Designing a nanobody against a Thermaceae DUF1795 domain-containing protein

On this DUF1795 domain-containing protein from Thermaceae, the binder covers a surface made of strands, a helical stretch and nearby loops, with both hydrophobic and polar side chains. The binder is a 124-residue nanobody whose variable loops are called CDR1, CDR2 and CDR3. All structures and binding effects here are computed predictions, not experimental measurements.

Target sequence, possibly one domain of the protein: MNKALMTLSVAVLCGALSLAQTQTAPEPRSVGDIPDSQAFVRYTNAEGGYSLEVPEGWARTVQGSSSEFAAKFNRLSLSLQKVTAMPTMQSVKTAELKILQKDRSVQVKSVKAVSLPSGSAVLIQFESQSQPNAVTGQRVALENDLYLLYKGGREIMLTLSAPKGADNVDAWKRMAHSFTWR

Starting nanobody: QVQLQESGGGLEQAGDSLRLSCAASGLTSIFSAIGWFRQAPGKEREFVAYIRILGGGTYYTNSVKGRFTISRDNAKNTVYLQMNSLKPEDTAVYYCARRDEWSLKPFDDGNVYWGQGTQVTVSS

The two are predicted to dock like this:
């Protein structure tokens, strides 16, 4: 009378097989990798009073003191705001982090004070989701560097964004460190 | 659900000022921009101004630069359009709009939420 035991064994094996998931260690196959050969050009926004190196050939949109440079999901964005005080790690906790965390896709990874050639800044590193692709509906996980740059009552928010897992450390550092006030 | 409610429209004389308000509920994205568009009778809807939620960057169409100011009250989730030195050509229905995207381009790719509009009329 061993046929009933074989039926239970088959059901357990089917359950185990349906629960088995292949955990792929992600080597990011990101379209967001900026190649080491990427050429950079100096861009100046006269109305915003700033200049930095930007990737050559990226689509650019400029409106007044604000600038955006994009290639697919790669974004460089700069916007200017008048502010009453220099951003600090403490002030960011009660302002920018509260705004960021209204977006449920946002996961803040770090907040740090950094020294750039242009001066002290605050860097917020966070993950987020893209808007859905208009055709496919798919979203892309993003990693973001947000710099708060301050001089004389002016704040530039410099944002770098790419698909999560992109290897852009050197290119992002190049862009952020090339920033100058004009 | 995103809801946008405009208020503050009315009848003004040329040279006067008017402030429009847009109360926004359901904001959930740091990449959003909230702005104003206007549509005169028989004309296409046109961009006026918008403000980004994160960073507060502002953008204006050329015909309103220096006369109109967009601002945001973060505590109230309300965006204002201060309209100074009004002209008869500013006569239009003014719409509040929201886009949930990192883009400086005025609202050309489909992820836009519109308010119902408020009438502004400027007589000579």
């Amino acid at each position: 009378m061993n046929k009933a035991l074989m039926t239970l064994s088959v059901a357990v094996l089917c359950g185990a097989l349906s629960l088995a998931q292949t955990q792929t260690a992600p080597e990011p196959r990101s379209v967001g990798d900026i190649p080491d050969s990427q050429a950079f050009v100096r861009y100046t926004n006269a109305e915003g009073g700033y200049s930095l190196e930007v990737p050559e050939g990226w689509a650019r949109t400029v409106q007044g003191s604000s600038s955006e440079f994009a290639a697919k999901f790669n974004r460089l964005s700069l916007s200017l705001q008048k502010v009453t005080a220099m951003p600090t790690m403490q002030s960011v906790k009660t302002a920018e982090l509260k705004i960021l965390q209204k977006d449920r896709s946002v996961q803040v990874k770090s907040v740090k004070a950094v020294s750039l050639p242009s001066g002290s800044a605050v860097l917020i590193q966070f993950e987020s989701q893209s808007q859905p692709n208009a055709v496919t509906g798919q979203r892309v996980a993003l990693e973001n560097d947000l710099y708060l740059l301050y001089k004389g009552g002016r704040e530039i928010m410099l944002t770098l964004s790419a698909p999560k897992g992109a290897d852009n450390v050197d290119a992002w550092k190049r862009m952020a460190h090339s920033f100058t006030w004009r | 659900q995103v809801q946008l409610q405009e208020s503050g429209g009315g009848l003004e004389q040329a040279g006067d000022s008017l402030r429009l308000s847009c109360a926004a509920s359901g904001l959930t994205s740091i990449f959003s921009a909230i702005g104003w568009f206007r549509q005169a009778p028989g004309k296409e809807r046109e961009f006026v101004a918008y403000i980004r939620i994160l960073g507060g960057g502002t953008y204006y169409t050329n015909s309103v630069k220096g006369r109109f100011t967009i601002s945001r009250d973060n505590a109230k989730n309300t965006v204002y359009l201060q309209m100074n030195s009004l002209k008869p050509e500013d006569t239009a229905v003014y719409y509040c709009a929201r886009r949930d995207e990192w883009s400086l381009k005025p609202f050309d790719d489909g992820n836009v939420y519109w308010g119902q509009g408020t009438q502004v009329t400027v007589s000579s």

Numbering runs sequentially along each chain, without an antibody scheme. Mutations are always in the binder, and each variant is built on and compared with the template, the best design so far.

What does L54Y/W102S do to the starting design?

Prediction: It ranks lower and is dropped. In the template, CDR2 Leu54 rests against target Ile99 and Met157, and CDR3 Trp102 against target Arg75 and Thr159. The variant cannot be placed reliably. Tyrosine may crowd the first site, and serine offers little to replace the tryptophan ring, but their effects cannot be separated.

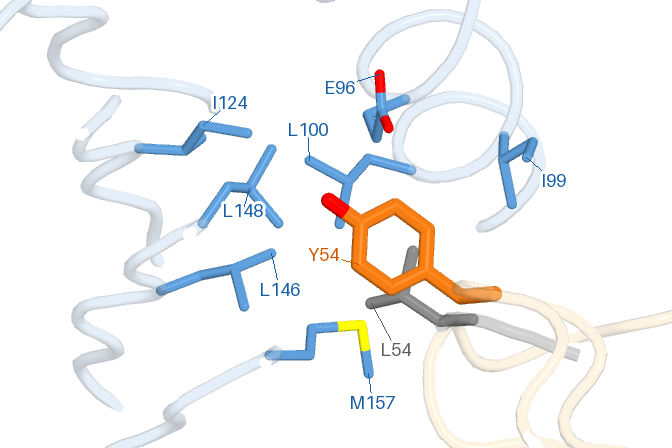
L54Y near target Ile99, Leu100 and Met157, with the old side chain gray, the new one orange and target residues blue. Here and below, any dashes link polar atoms that lie close in one sampled model; the text counts only contacts that most of the models share.

How does S103T, in CDR3, fare?

Prediction: Computed binding goes up sharply, and this becomes the template. Serine and threonine both only graze target Glu68, so the contacts do not explain the gain. Threonine's branched side chain might steady the loop.

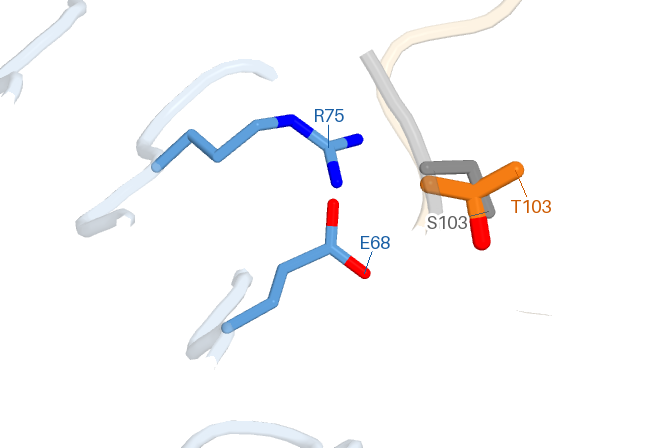
S103T beside target Glu68 and Arg75.

What follows from G55A, in CDR2?

Prediction: The calculation disfavors it, so Gly55 stays. The glycine backbone hydrogen-bonds to Ser79 on a target strand. Alanine loses that bond and only brushes target Ser79, Gln81 and Met157, although binder Leu104 gains a backbone bond to target Gln63. Even a methyl group may disturb this close approach.

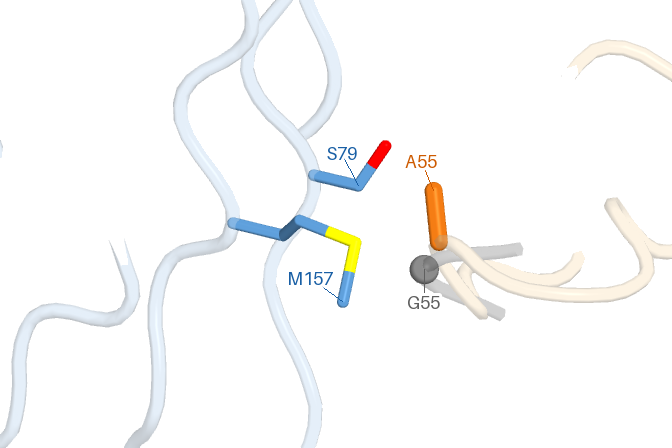
G55A with target Ser79 and Met157.

Where does L27D/L54I rank?

Prediction: Far lower, leaving the template unchanged. CDR1 Leu27 lightly touches target Lys102 and Arg104, while binder Leu54 lies against target Ile99 and Met157. Aspartate might seem suited to those positive neighbors, and isoleucine is an isomer of leucine, yet no dependable binding arrangement emerges. Either mutation could be responsible.

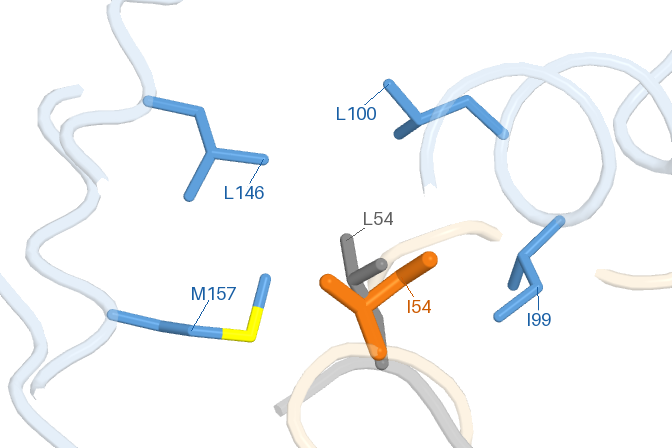
L54I among target Ile99, Leu100, Leu146 and Met157.

What happens with T28I/I30Y, both in CDR1?

Prediction: The variant is predicted to bind much more tightly, and both mutations are carried forward. Position 28 skims target Lys102 and Asp103 before and after. Tyr30 keeps isoleucine's packing with target Leu100, Asp103 and Phe126 and its backbone bond to Asp103. It also reaches target Val106 and Ser128, hydrogen-bonding to the serine. Elsewhere, binder Ile53 settles against target Ile99, and binder Trp102 gains a backbone bond to target Gln131. A ring tipped with a hydroxyl plausibly suits this hydrophobic patch with a polar edge, though neither mutation is tested alone.

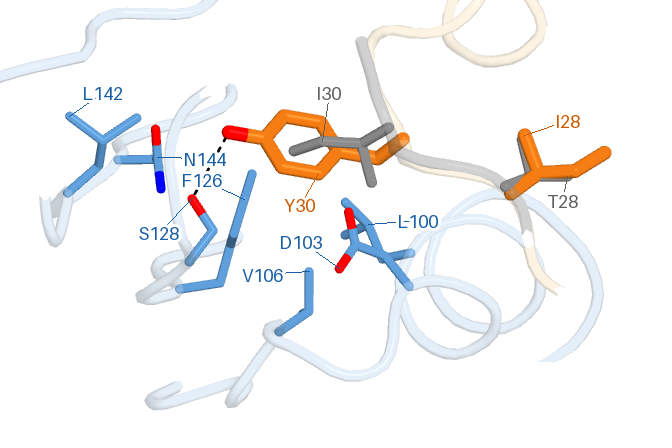
T28I/I30Y with target Leu100, Asp103, Val106, Phe126 and Ser128.

How does CDR2 respond to G55M/G56L?

Prediction: Computed binding goes down steeply, and both glycines are retained. The backbone bond to target Ser79 passes from position 55 to Leu56, which presses against target Gln81 and Met157, while Met55 makes only faint contacts. The binder shifts, losing the packing of its Phe31 on target Ser130 and its Ile53 on target Ile99, plus its Trp102 bond to target Glu68. The added bulk probably displaces it.

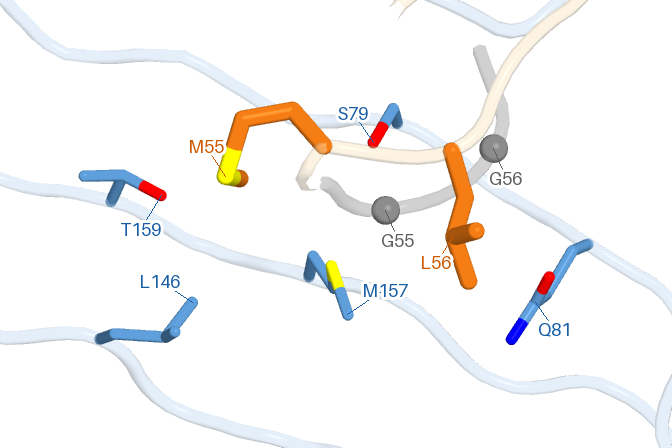
G55M/G56L near target Ser79, Gln81 and Met157.

What is the effect of I28V/L54Y?

Prediction: It is far inferior by the score and is discarded. Binder Ile28 has little contact to lose, whereas Leu54 nestles among target Ile99, Leu100 and Met157. The variant has no trustworthy placement. The earlier L54Y pairing also lacks one, which casts suspicion on tyrosine's size and polarity without proving the case.

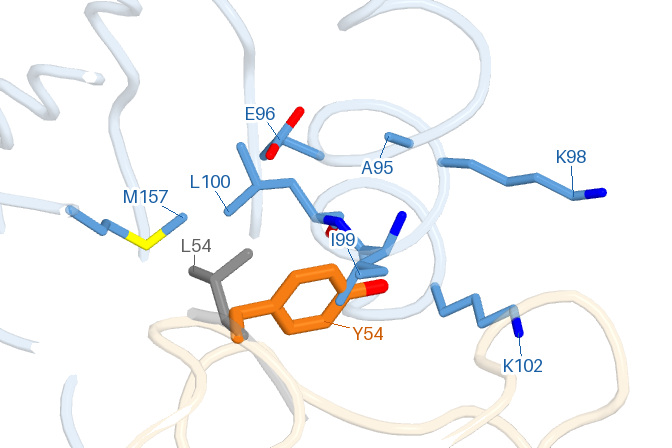
L54Y laid onto the earlier design's pose, near target Glu96, Ile99, Leu100 and Met157.

What does shortening a CDR3 side chain with E101D do?

Prediction: The variant is predicted to bind more weakly, so Glu101 remains. Glutamate lies against target Gln131, which aspartate hardly reaches. Binder Ile53 also leaves target Ile99, and binder Trp102 loses hydrogen bonds to target Glu68 and Arg75. With charge unchanged, length is the likely difference.

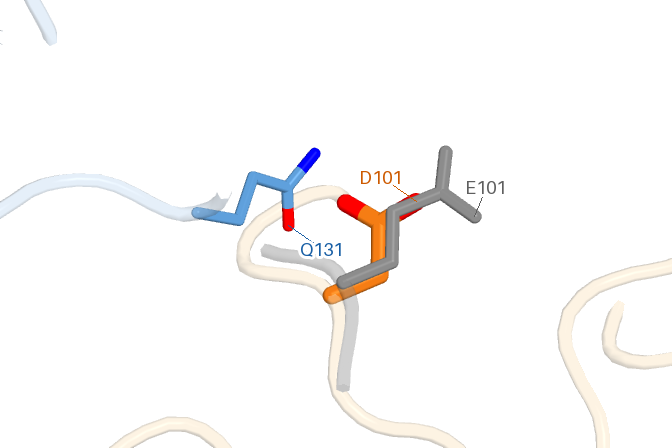
E101D beside target Gln131.

How does F31L, in CDR1, compare with the template?

Prediction: It ranks lower and is not kept. Phenylalanine covers target Ser130 and Gln131, and leucine only Gln131. Binder Ser29, Arg72 and Asp100 gain hydrogen bonds, but Tyr30 loses its backbone bond, Ile53 its packing, and Trp102 its bond to target Glu68. This mixed exchange points to no single cause.

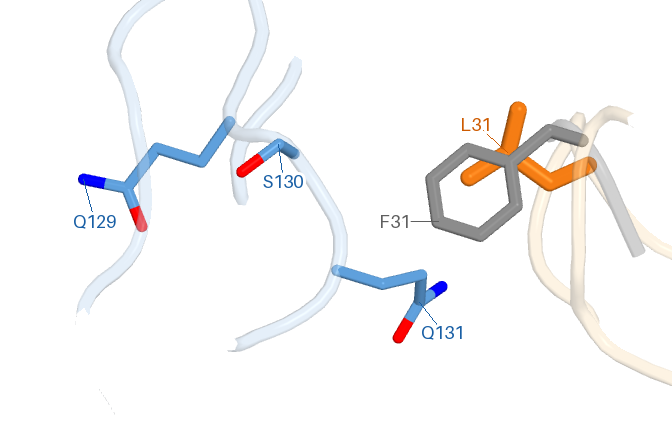
F31L with target Gln129, Ser130 and Gln131.

What comes of Y30F/L54I?

Prediction: The calculation strongly disfavors it, and the template stands. No reliable complex is modelled. Phenylalanine lacks the hydroxyl that presumably bonds to target Ser128, and isoleucine's branching may fit poorly against target Ile99, Leu100 and Met157. Either or both could matter.

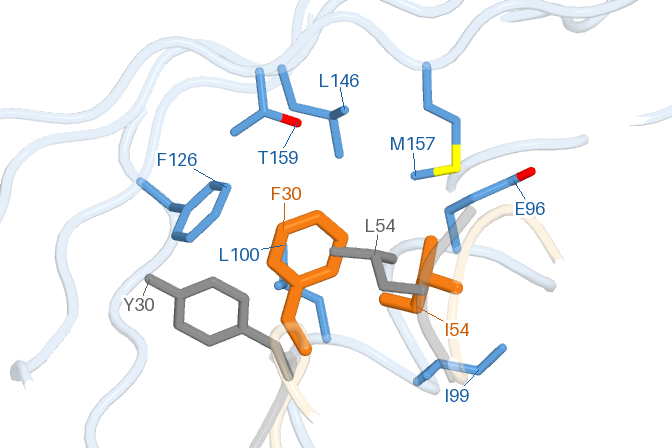
Y30F/L54I among target Ile99, Leu100, Phe126 and Met157.

What if Y30R is made alone?

Prediction: Computed binding goes far down, so Tyr30 stays. The binder adopts a different pose, with arginine merely grazing target Ile99 and Lys102. Tyrosine's packing and hydrogen bonds are gone. A flexible, charged side chain appears ill suited to the patch around target Leu100, Val106 and Phe126, despite the nearby Asp103.

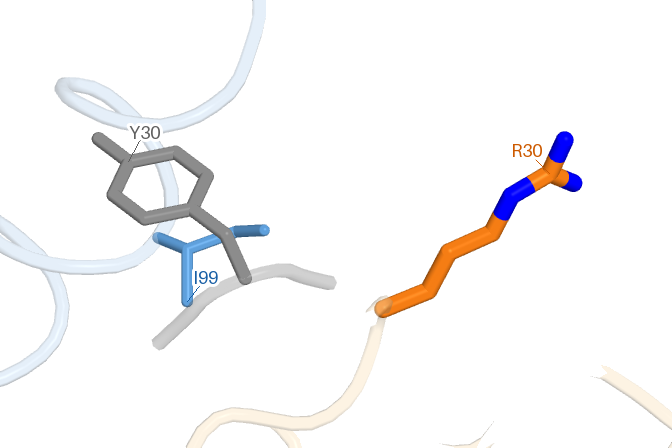
Y30R near target Ile99, with the old binder laid onto the new pose.

How does L27D/D100N perform?

Prediction: It ranks much lower and is set aside. In this template, binder Leu27 leans on target Arg104, and binder Asp100 just reaches target Gln131. The variant's placement is too uncertain to interpret. Both L27D pairings fare badly, suggesting that nonpolar contact with the arginine is worth more than an opposite charge, but L27D is never isolated.

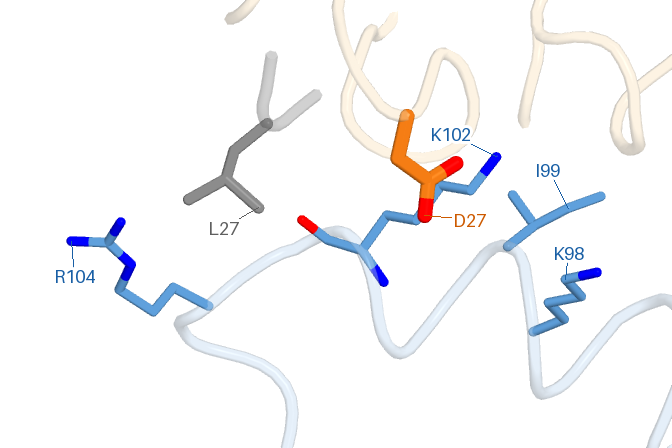
L27D laid onto the earlier design's pose, near target Lys102 and Arg104.

What changes with L27I/I53H?

Prediction: The variant is inferior by the score, and neither mutation is kept. Ile27 only brushes target Lys102 and Arg104, while His53 preserves packing on target Ile99. Binder Trp102 gains a bond to target Ser77, but the binder loses its Tyr30 backbone bond and framework contacts from Asn74 to target Ile99 and Asn77 to target Lys102. A looser fit along the helix may account for the decline.

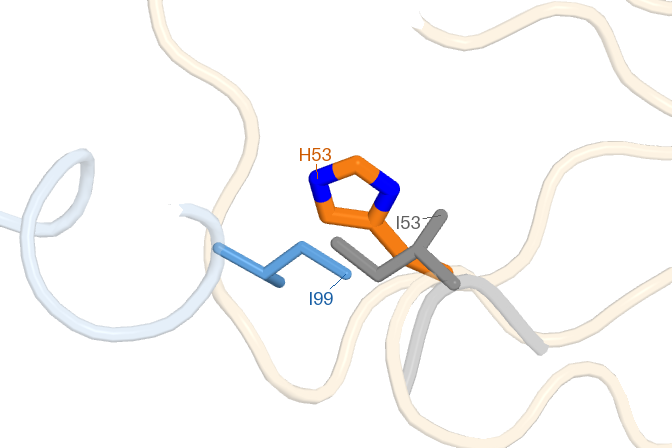
I53H beside target Ile99.

Where does G57F/L104Y land?

Prediction: It is predicted to bind far more weakly, so the template holds. Binder Gly57 sits at the edge of target Ser66 and Ser79, and CDR3 Leu104 lies across target Thr61, Gln63, Ser66, Ser67 and Glu68. Aromatic rings might crowd either site, but without a credible pose this remains a guess.

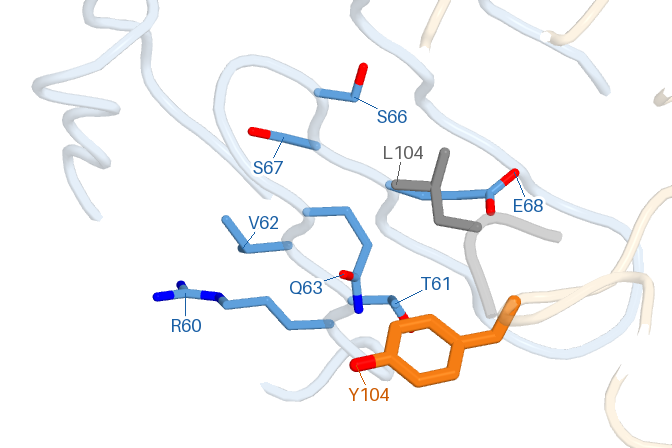
L104Y laid onto the earlier design's pose, near target Thr61, Gln63, Ser66 and Glu68.

What results from R52G/L104K?

Prediction: It is heavily disfavored by the calculation and dropped. CDR2 Arg52 only skims target Glu68 and Ser77, and a lysine at 104 could in principle pair with that glutamate. Yet the variant cannot be positioned with confidence. Losing leucine's packing, or loosening CDR2 with glycine, may be the cost.

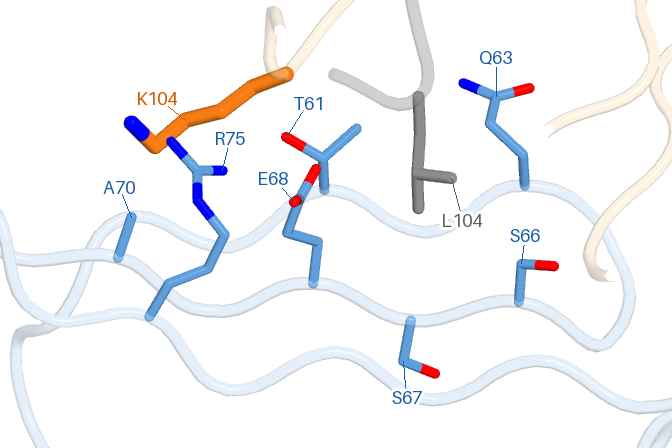
L104K laid onto the earlier design's pose, near target Gln63, Ser66, Glu68 and Arg75.

How does F31N/K105L fare?

Prediction: It ranks higher and becomes the template. Asn31 gives up phenylalanine's packing and just touches target Gln131. Leu105 grazes target Gln63, where lysine has no steady contact. New hydrogen bonds join binder Ser29, Tyr50 and Arg52 to target Gln131, Gln63 and Ser77, respectively, and may underlie the gain, though neither mutation can be credited alone. Binder Ile53 and Trp102 lose the same contacts as with E101D, so those losses do not by themselves decide an outcome.

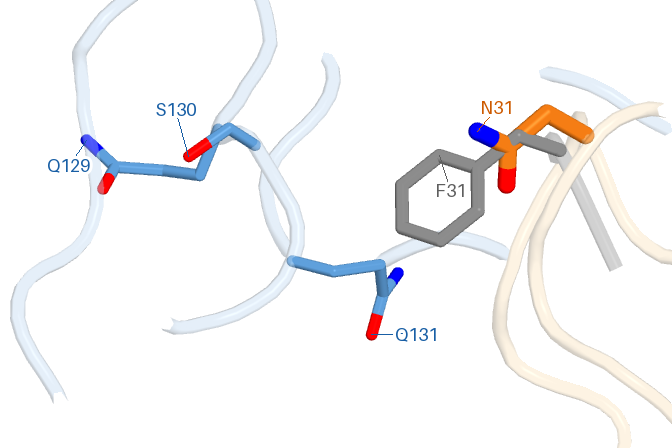
F31N with target Gln129, Ser130 and Gln131.

The best design overall carries T28I/I30Y/F31N/S103T/K105L. It ranks far higher than the start, and its interface is modelled with confidence.

Final sequence: QVQLQESGGGLEQAGDSLRLSCAASGLISYNSAIGWFRQAPGKEREFVAYIRILGGGTYYTNSVKGRFTISRDNAKNTVYLQMNSLKPEDTAVYYCARRDEWTLLPFDDGNVYWGQGTQVTVSS

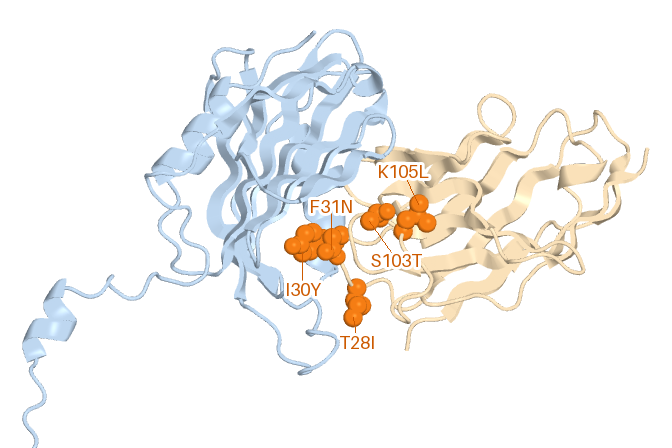
The whole final complex, with the target pale blue, the binder pale orange and side chains that differ from the start as orange spheres.

The predictions favor a binder that covers this target's hydrophobic patches with closely fitting side chains. Binder position 30 suits tyrosine, which lies against target Leu100, Val106 and Phe126 and bonds to Ser128. Position 54 suits leucine, set among target Ile99, Leu100, Leu146 and Met157, although its replacements are only tested in pairs. Binder Trp102 adds a broad ring against target Ser77 and Met157.

Around these, the favored design uses polar side chains: binder Tyr50 and Thr103 bond to target Gln63, binder Ser29 to target Gln131, binder Arg52 to target Ser77, and binder Asn77 to target Lys102. Single mutations support threonine over serine at 103, glycine over alanine at 55 and glutamate over aspartate at 101. The predictions argue against arginine at 30, leucine at 31 and added bulk across 55 and 56, and, less directly, against replacing the binder's leucines at 27, 54 and 104, even where a new charge looks complementary to the target.